Student: What surface of the target, a bacterial molybdopterin adenylyltransferase, does this minibinder cover?

The target is: MADAGEYDIIFTSGGTGLSPRDVTPEATLAAIERPVPGIPEAMRTASLEITPRAMLSRAVAGLRGKTLIINLPGSPKAALENVQVFLPTLEHAVETLRGDAHECADNT

The starting binder is: MEELAREIAMRVRDYFRERGKRVNKIVLVFGYLDDGGYVDAVRVYMLEAGPDLRRLSIEDKPPDESSYEFIKRKILEAASQ

The predicted pose of the binder on its target:
């Protein structure tokens, strides 16, 4: 029986821009098993209301096992703002991970 | 940067706890810190986001490992724990 009450979340901060040294998305893609493109899309949508530079972000997100990995902006202020603004989306993502177990409630 | 890692972990943990949910571990991988001045520097903070927010570990990228390899390795290690 899977334990549905505990998840690990990995955040990165920085390295998602256009510089050749910005390699975080590639390292993240190499580590994940299943991309979750809706997460960075939601983050960019929210960030675009603040700055057009959000369109240049190459941030990704994905799953490895039951661990969710999410790229955040490099600026401490932007990273905190993005986390705070999209926490409901993050909660939904975690709930989807629990629901993806396709276990019936009677498996509890 | 440790303060940022702890603040992110606390906000995520507290948000989920208000809704009856638990996040076990939050790992922060910082690369290319814009306002920190670290060129080719990557640092990992591991935070246990359970009831206590304990057992922090801190690891800097070794000078002879690329940022790509370090970030990938730390993500894989964190995901396998």
């Amino acid at each position: 029986m899977a334990d549905a009450g505990e998840y690990d979340i990995i955040f990165t901060s920085g390295g998602t821009g256009l510089s050749p040294r910005d390699v975080t998305p590639e390292a993240t893609l190499a580590a994940i098993e299943r991309p979750v493109p809706g997460i960075p899309e939601a983050m960019r949508t929210a960030s675009l209301e603040i700055t057009p530079r959000a369109m240049l972000s190459r941030a990704v997100a994905g799953l490895r096992g039951k661990t969710l990995i999410i790229n955040l902006p490099g600026s401490p202020k932007a990273a905190l703002e993005n986390v705070q603004v999209f926490l409901p989306t993050l909660e939904h993502a975690v709930e989807t991970l629990r629901g993806d177990a396709h276990e019936c409630a009677d498996n509890t | 940067m440790e303060e940022l890692a702890r603040e992110i972990a606390m906000r995520v943990r507290d948000y989920f706890r208000e809704r009856g949910k638990r996040v076990n571990k939050i790992v922060l991988v910082f690369g290319y810190l814009d306002d920190g001045g670290y060129v080719d520097a990557v640092r990992v903070y591991m935070l246990e986001a359970g009831p206590d927010l304990r057992r922090l570990s801190i690891e800097d990228k070794p000078p002879d490992e690329s940022s790509y390899e370090f970030i990938k390795r730390k993500i894989l290690e964190a995901a396998s724990q």

Tutor: It covers a strand and the helices on either side. The binder's first strand pairs with target Ile9 to Ser13, its first helix lies along target Pro76 to Glu91, and its second helix meets target Val23 to Ala31. Every structure and binding outcome here is computed, not measured. Each mutant is made from, and compared with, the best design so far, the incumbent.

Student: Binder Ile8 touches target Phe11 and Val83, and binder Ile75 touches target Ile10, Thr28, Ala31 and Ile69. Is a mutant with Ile8 to Glu and Ile75 to Glu predicted to bind worse?

Tutor: Yes, far worse. No reliable bound arrangement emerges. Burying charge against largely nonpolar surfaces is probably costly, though the two substitutions' effects cannot be separated.

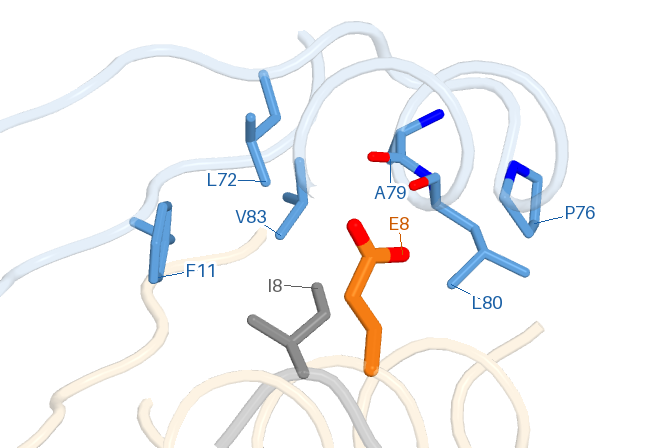
Ile8 to Glu near target Phe11, Leu80 and Val83, with the old side chain gray, the new one orange and target residues blue. Here and below, any dashes link polar atoms that lie close in one sampled model; a bond that most other predictions lack is treated as absent in the text.

Student: Assume Asp35 to Met, in a binder loop without lasting target contact, and Ile75 to Leu, in that same pocket. Is binding predicted to drop?

Tutor: No, it should stay about level. Met35 finds no stable partner, and Leu75 keeps target Thr28 and Ala31 but loses Ile10 and Ile69. A looser fit seems tolerable.

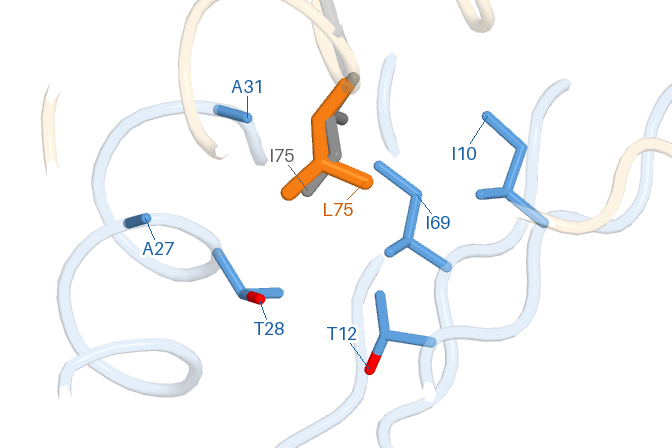
Ile75 to Leu among target Ile10, Thr28, Ala31 and Ile69.

Student: Binder Ala79 rests against target Arg64 and Thr67. Is Ala79 to Ser a predicted improvement?

Tutor: No, roughly equal. Serine keeps both neighbours and hydrogen bonds to Arg64, a bond that may merely replace one with water.

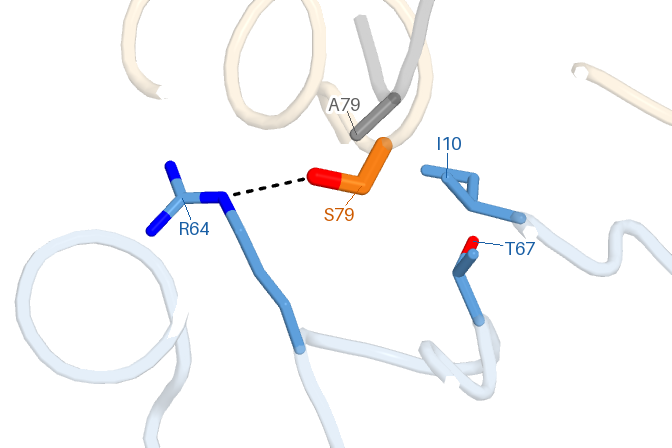
Ala79 to Ser beside target Arg64 and Thr67.

Student: Binder Glu7 touches target Leu80, and binder Arg19 forms a salt bridge with target Glu91. Do Glu7 to Asp and Arg19 to Met make predicted binding worse?

Tutor: Yes, it is worse. Asp7 still reaches Leu80 and Met19 still touches Glu91, but the salt bridge is gone. That loss is a plausible cause, although aspartate also suits a helix less well than glutamate.

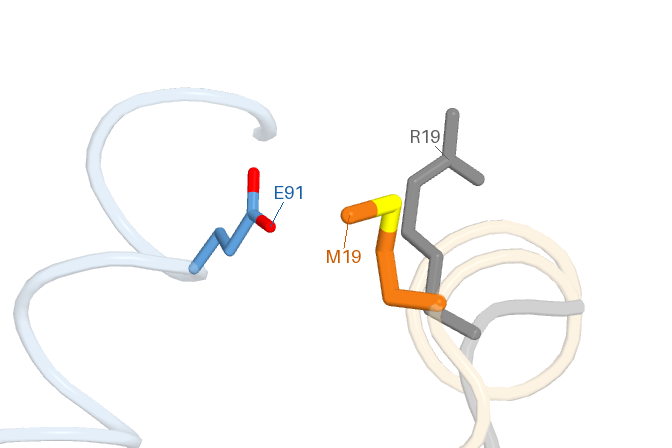
Arg19 to Met beside target Glu91.

Student: Suppose we make Asp35 to Tyr, at the free loop position, and Ile75 to Asn, in the pocket by target Ile10 and Ile69. Is binding expected to fall?

Tutor: No, it is expected to hold about steady. Tyr35 makes no lasting contact, and Asn75 retains only target Ile69. Apparently this pocket can accept a neutral polar side chain.

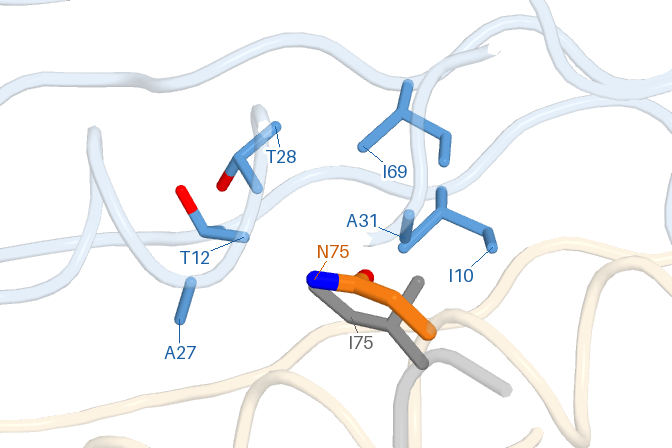
Ile75 to Asn among target Ile10, Thr28, Ala31 and Ile69.

Student: Binder Arg22 has a salt bridge to target Glu6, and binder Asp40 has one to target Arg21. Do Arg22 to Lys and Asp40 to Gly improve on the incumbent?

Tutor: No, they are predicted to be roughly its equal. Both bridges disappear, while the Lys22 backbone hydrogen bonds to target Gly5 and Tyr7. Either those bonds compensate or the bridges contribute little.

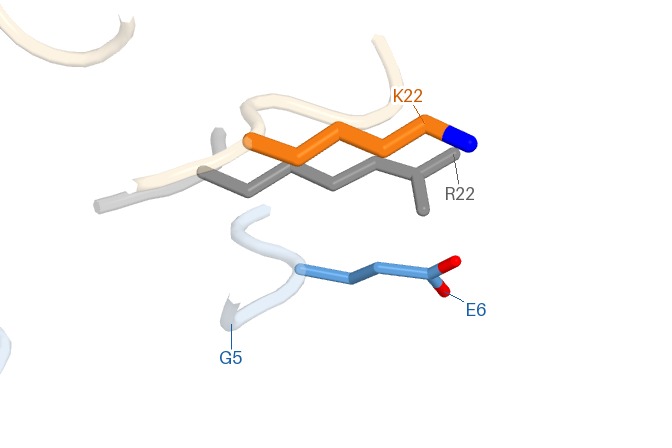
Arg22 to Lys near target Gly5 and Glu6.

Student: Binder Ile75 and Ala78 both touch target Ile10. Is the mutant with Ile75 to Val and Ala78 to Ile a weaker binder?

Tutor: No, it is computed to be equivalent. Both still touch Ile10, and Val75 keeps target Ala31 and Ile69 but loses Thr28. Shifting bulk along the helix seems to change little.

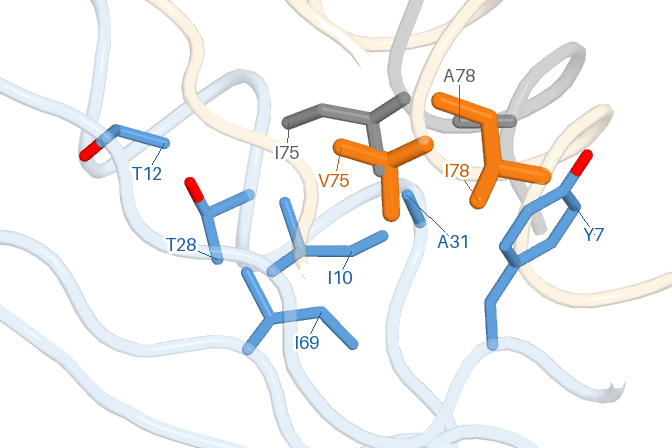
Ile75 to Val and Ala78 to Ile near target Ile10, Ala31 and Ile69.

Student: Binder Val29 makes backbone hydrogen bonds with target Phe11 and Ser13 and touches Thr12. With Val29 to Ile, would predicted binding drop?

Tutor: No, it stays level, with the same contacts. Both side chains branch near the backbone and suit a strand, which probably makes them interchangeable here.

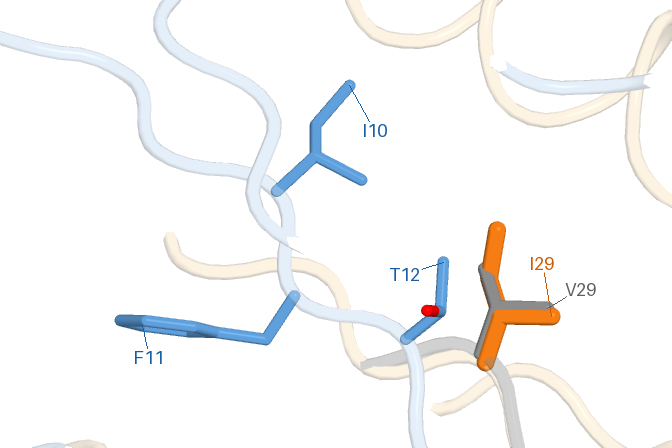
Val29 to Ile beside target Ile10, Phe11 and Thr12.

Student: Binder Gly31 bonds to target Ser13 backbone to backbone. Is Gly31 to Met predicted to be an improvement?

Tutor: Yes, and this mutant becomes the incumbent. Met31 keeps that bond and reaches target Val23. The added nonpolar contact may help, as may replacing a flexible glycine in a strand.

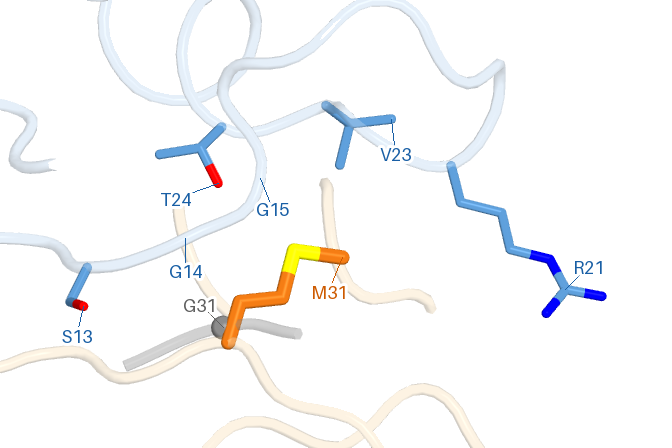
Gly31 to Met near target Ser13, Arg21 and Val23.

Student: Binder Glu7 lies against target Leu80, and Ile75 occupies its pocket. Do Glu7 to Phe and Ile75 to Phe bind worse than the Met31 incumbent?

Tutor: No, the prediction is equivalent. Phe7 loses Leu80, while Phe75 keeps isoleucine's neighbours and adds target Thr12 and Ala27. The ring fits, but the pair brings no net gain.

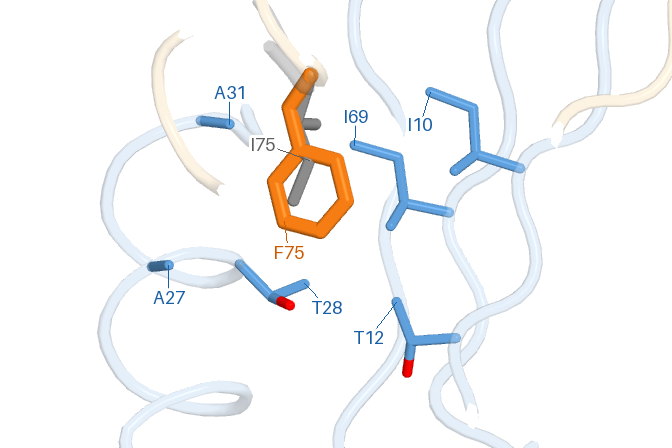
Ile75 to Phe among target Ile10, Thr12, Ala27, Thr28, Ala31 and Ile69.

Student: Binder Leu28, on the paired strand, sits against target Phe11. Assuming Leu28 to Ser, is binding predicted to drop?

Tutor: Yes, it drops. Serine hardly reaches Phe11, so the likely cost is lost hydrophobic cover over that ring.

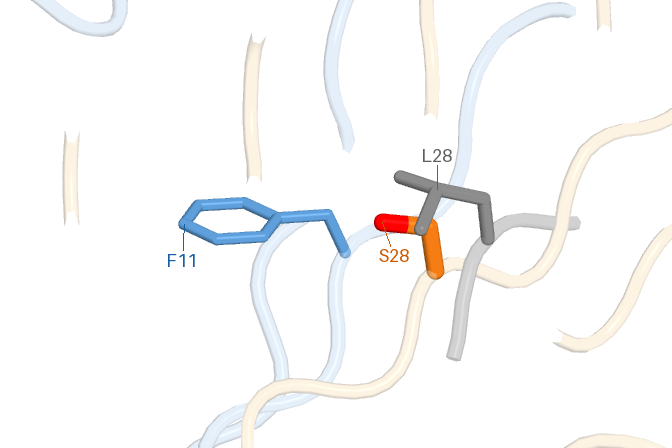
Leu28 to Ser beside target Phe11.

Student: Binder Glu7 meets target Leu80, and binder Leu76 meets target Ala31 and Arg64. Are Glu7 to Ile and Leu76 to His a predicted step forward?

Tutor: No, roughly equal. Both new residues keep those neighbours, suggesting that neither position is very selective.

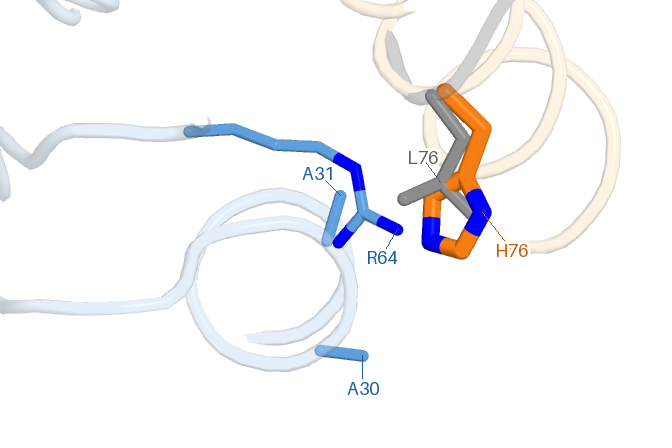
Leu76 to His near target Ala30, Ala31 and Arg64.

Student: In the incumbent, binder Phe16 touches target Tyr7 and Leu90, while binder Lys25 touches target Asp8 and pairs with the Ile9 backbone. Do Phe16 to Leu and Lys25 to Arg worsen predicted binding?

Tutor: No, it is better, and both substitutions join Met31 in the incumbent. Leu16 lies against target Leu90 and Val94. Arg25 keeps the strand pairing and adds a salt bridge and a backbone hydrogen bond with Asp8. Leucine may fit the helix surface better, and arginine may hold the carboxylate better, but neither is tested alone.

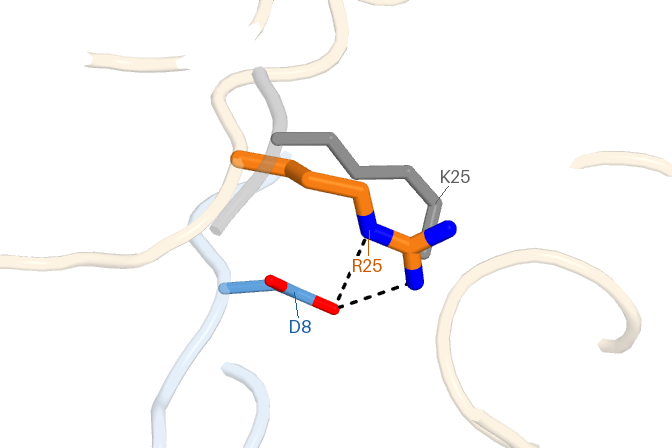
Lys25 to Arg beside target Asp8.

Student: Binder Arg11 touches target Leu80 and hydrogen bonds to Gln84, and binder Leu28 covers target Phe11. Given Arg11 to Leu and Leu28 to Pro, is binding expected to fall?

Tutor: Yes, by a large margin. Leu11 loses the hydrogen bond but touches target Val83, Gln84 and Leu87, and Pro28 only grazes Phe11. Proline lacks a backbone amide hydrogen and may distort the strand, though this mutant alone cannot assign the blame.

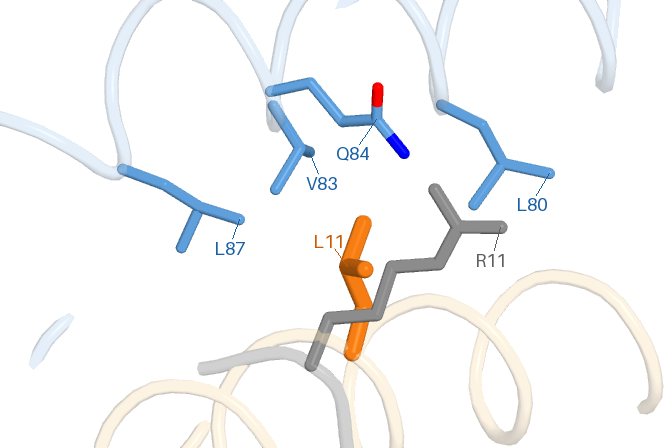
Arg11 to Leu near target Leu80, Val83, Gln84 and Leu87.

Student: What about Arg11 to Leu alone, at that site by target Leu80 and Gln84? Is it a predicted improvement?

Tutor: No, roughly equal. Leu11 touches only target Val83, so the bond to Gln84 looks dispensable. This points to Pro28 as the main cause of the previous drop, consistent with serine's effect there.

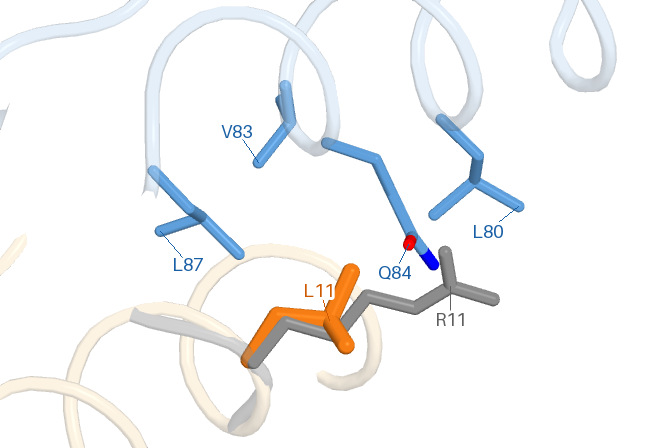
Arg11 to Leu by itself, near target Leu80, Val83, Gln84 and Leu87.

Student: Binder Ser67, on the second helix, only brushes target Val23. Is the Ser67 to Arg mutant predicted to bind worse?

Tutor: Yes, far worse. Arg67 presses against target Val23 and Arg21, bringing positive charges together, and binder Asp40 loses its close packing with Arg21. Repulsion and crowding are the likely causes.

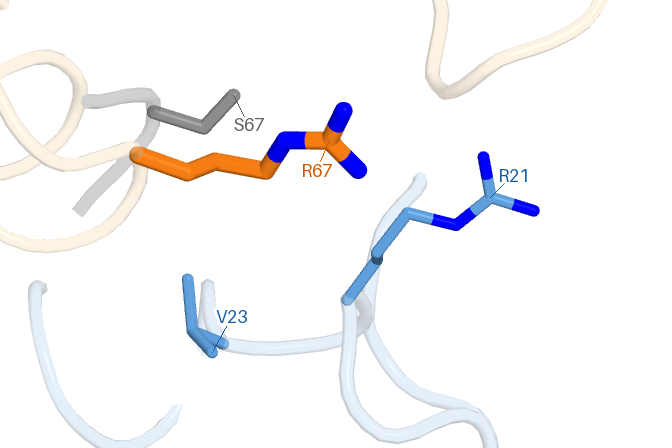
Ser67 to Arg beside target Arg21 and Val23.

Student: Which design is best overall?

Tutor: The one carrying Phe16 to Leu, Lys25 to Arg and Gly31 to Met, predicted to bind far better than the start.

Its sequence is: MEELAREIAMRVRDYLRERGKRVNRIVLVFMYLDDGGYVDAVRVYMLEAGPDLRRLSIEDKPPDESSYEFIKRKILEAASQ

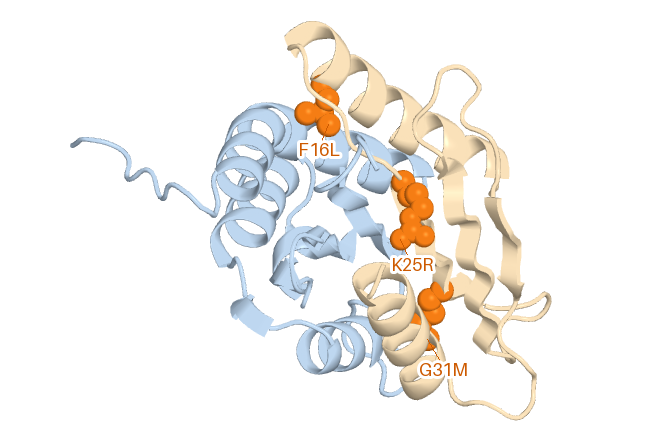
The final complex, with the target pale blue, the binder pale orange and side chains that differ from the start as orange spheres.

Student: So what does this target want from a binder?

Tutor: The predictions favor an intact strand paired with target Ile9 to Ser13, with hydrophobic cover over target Phe11 from binder Leu28 and probably Ile8. They prefer methionine to glycine at binder position 31, although its contact with target Val23 is absent from the final model. They also favor Leu16 against target Leu90 and Val94 together with Arg25 at target Asp8, and probably a positive residue at binder position 19, facing target Glu91.

Binder positions 7, 11, 35, 75, 76 and 79 appear more forgiving, and extra contacts there bring no predicted gain. The things to avoid are serine or proline at binder position 28, glutamates together at 8 and 75, and a bulky positive side chain at 67, next to target Arg21.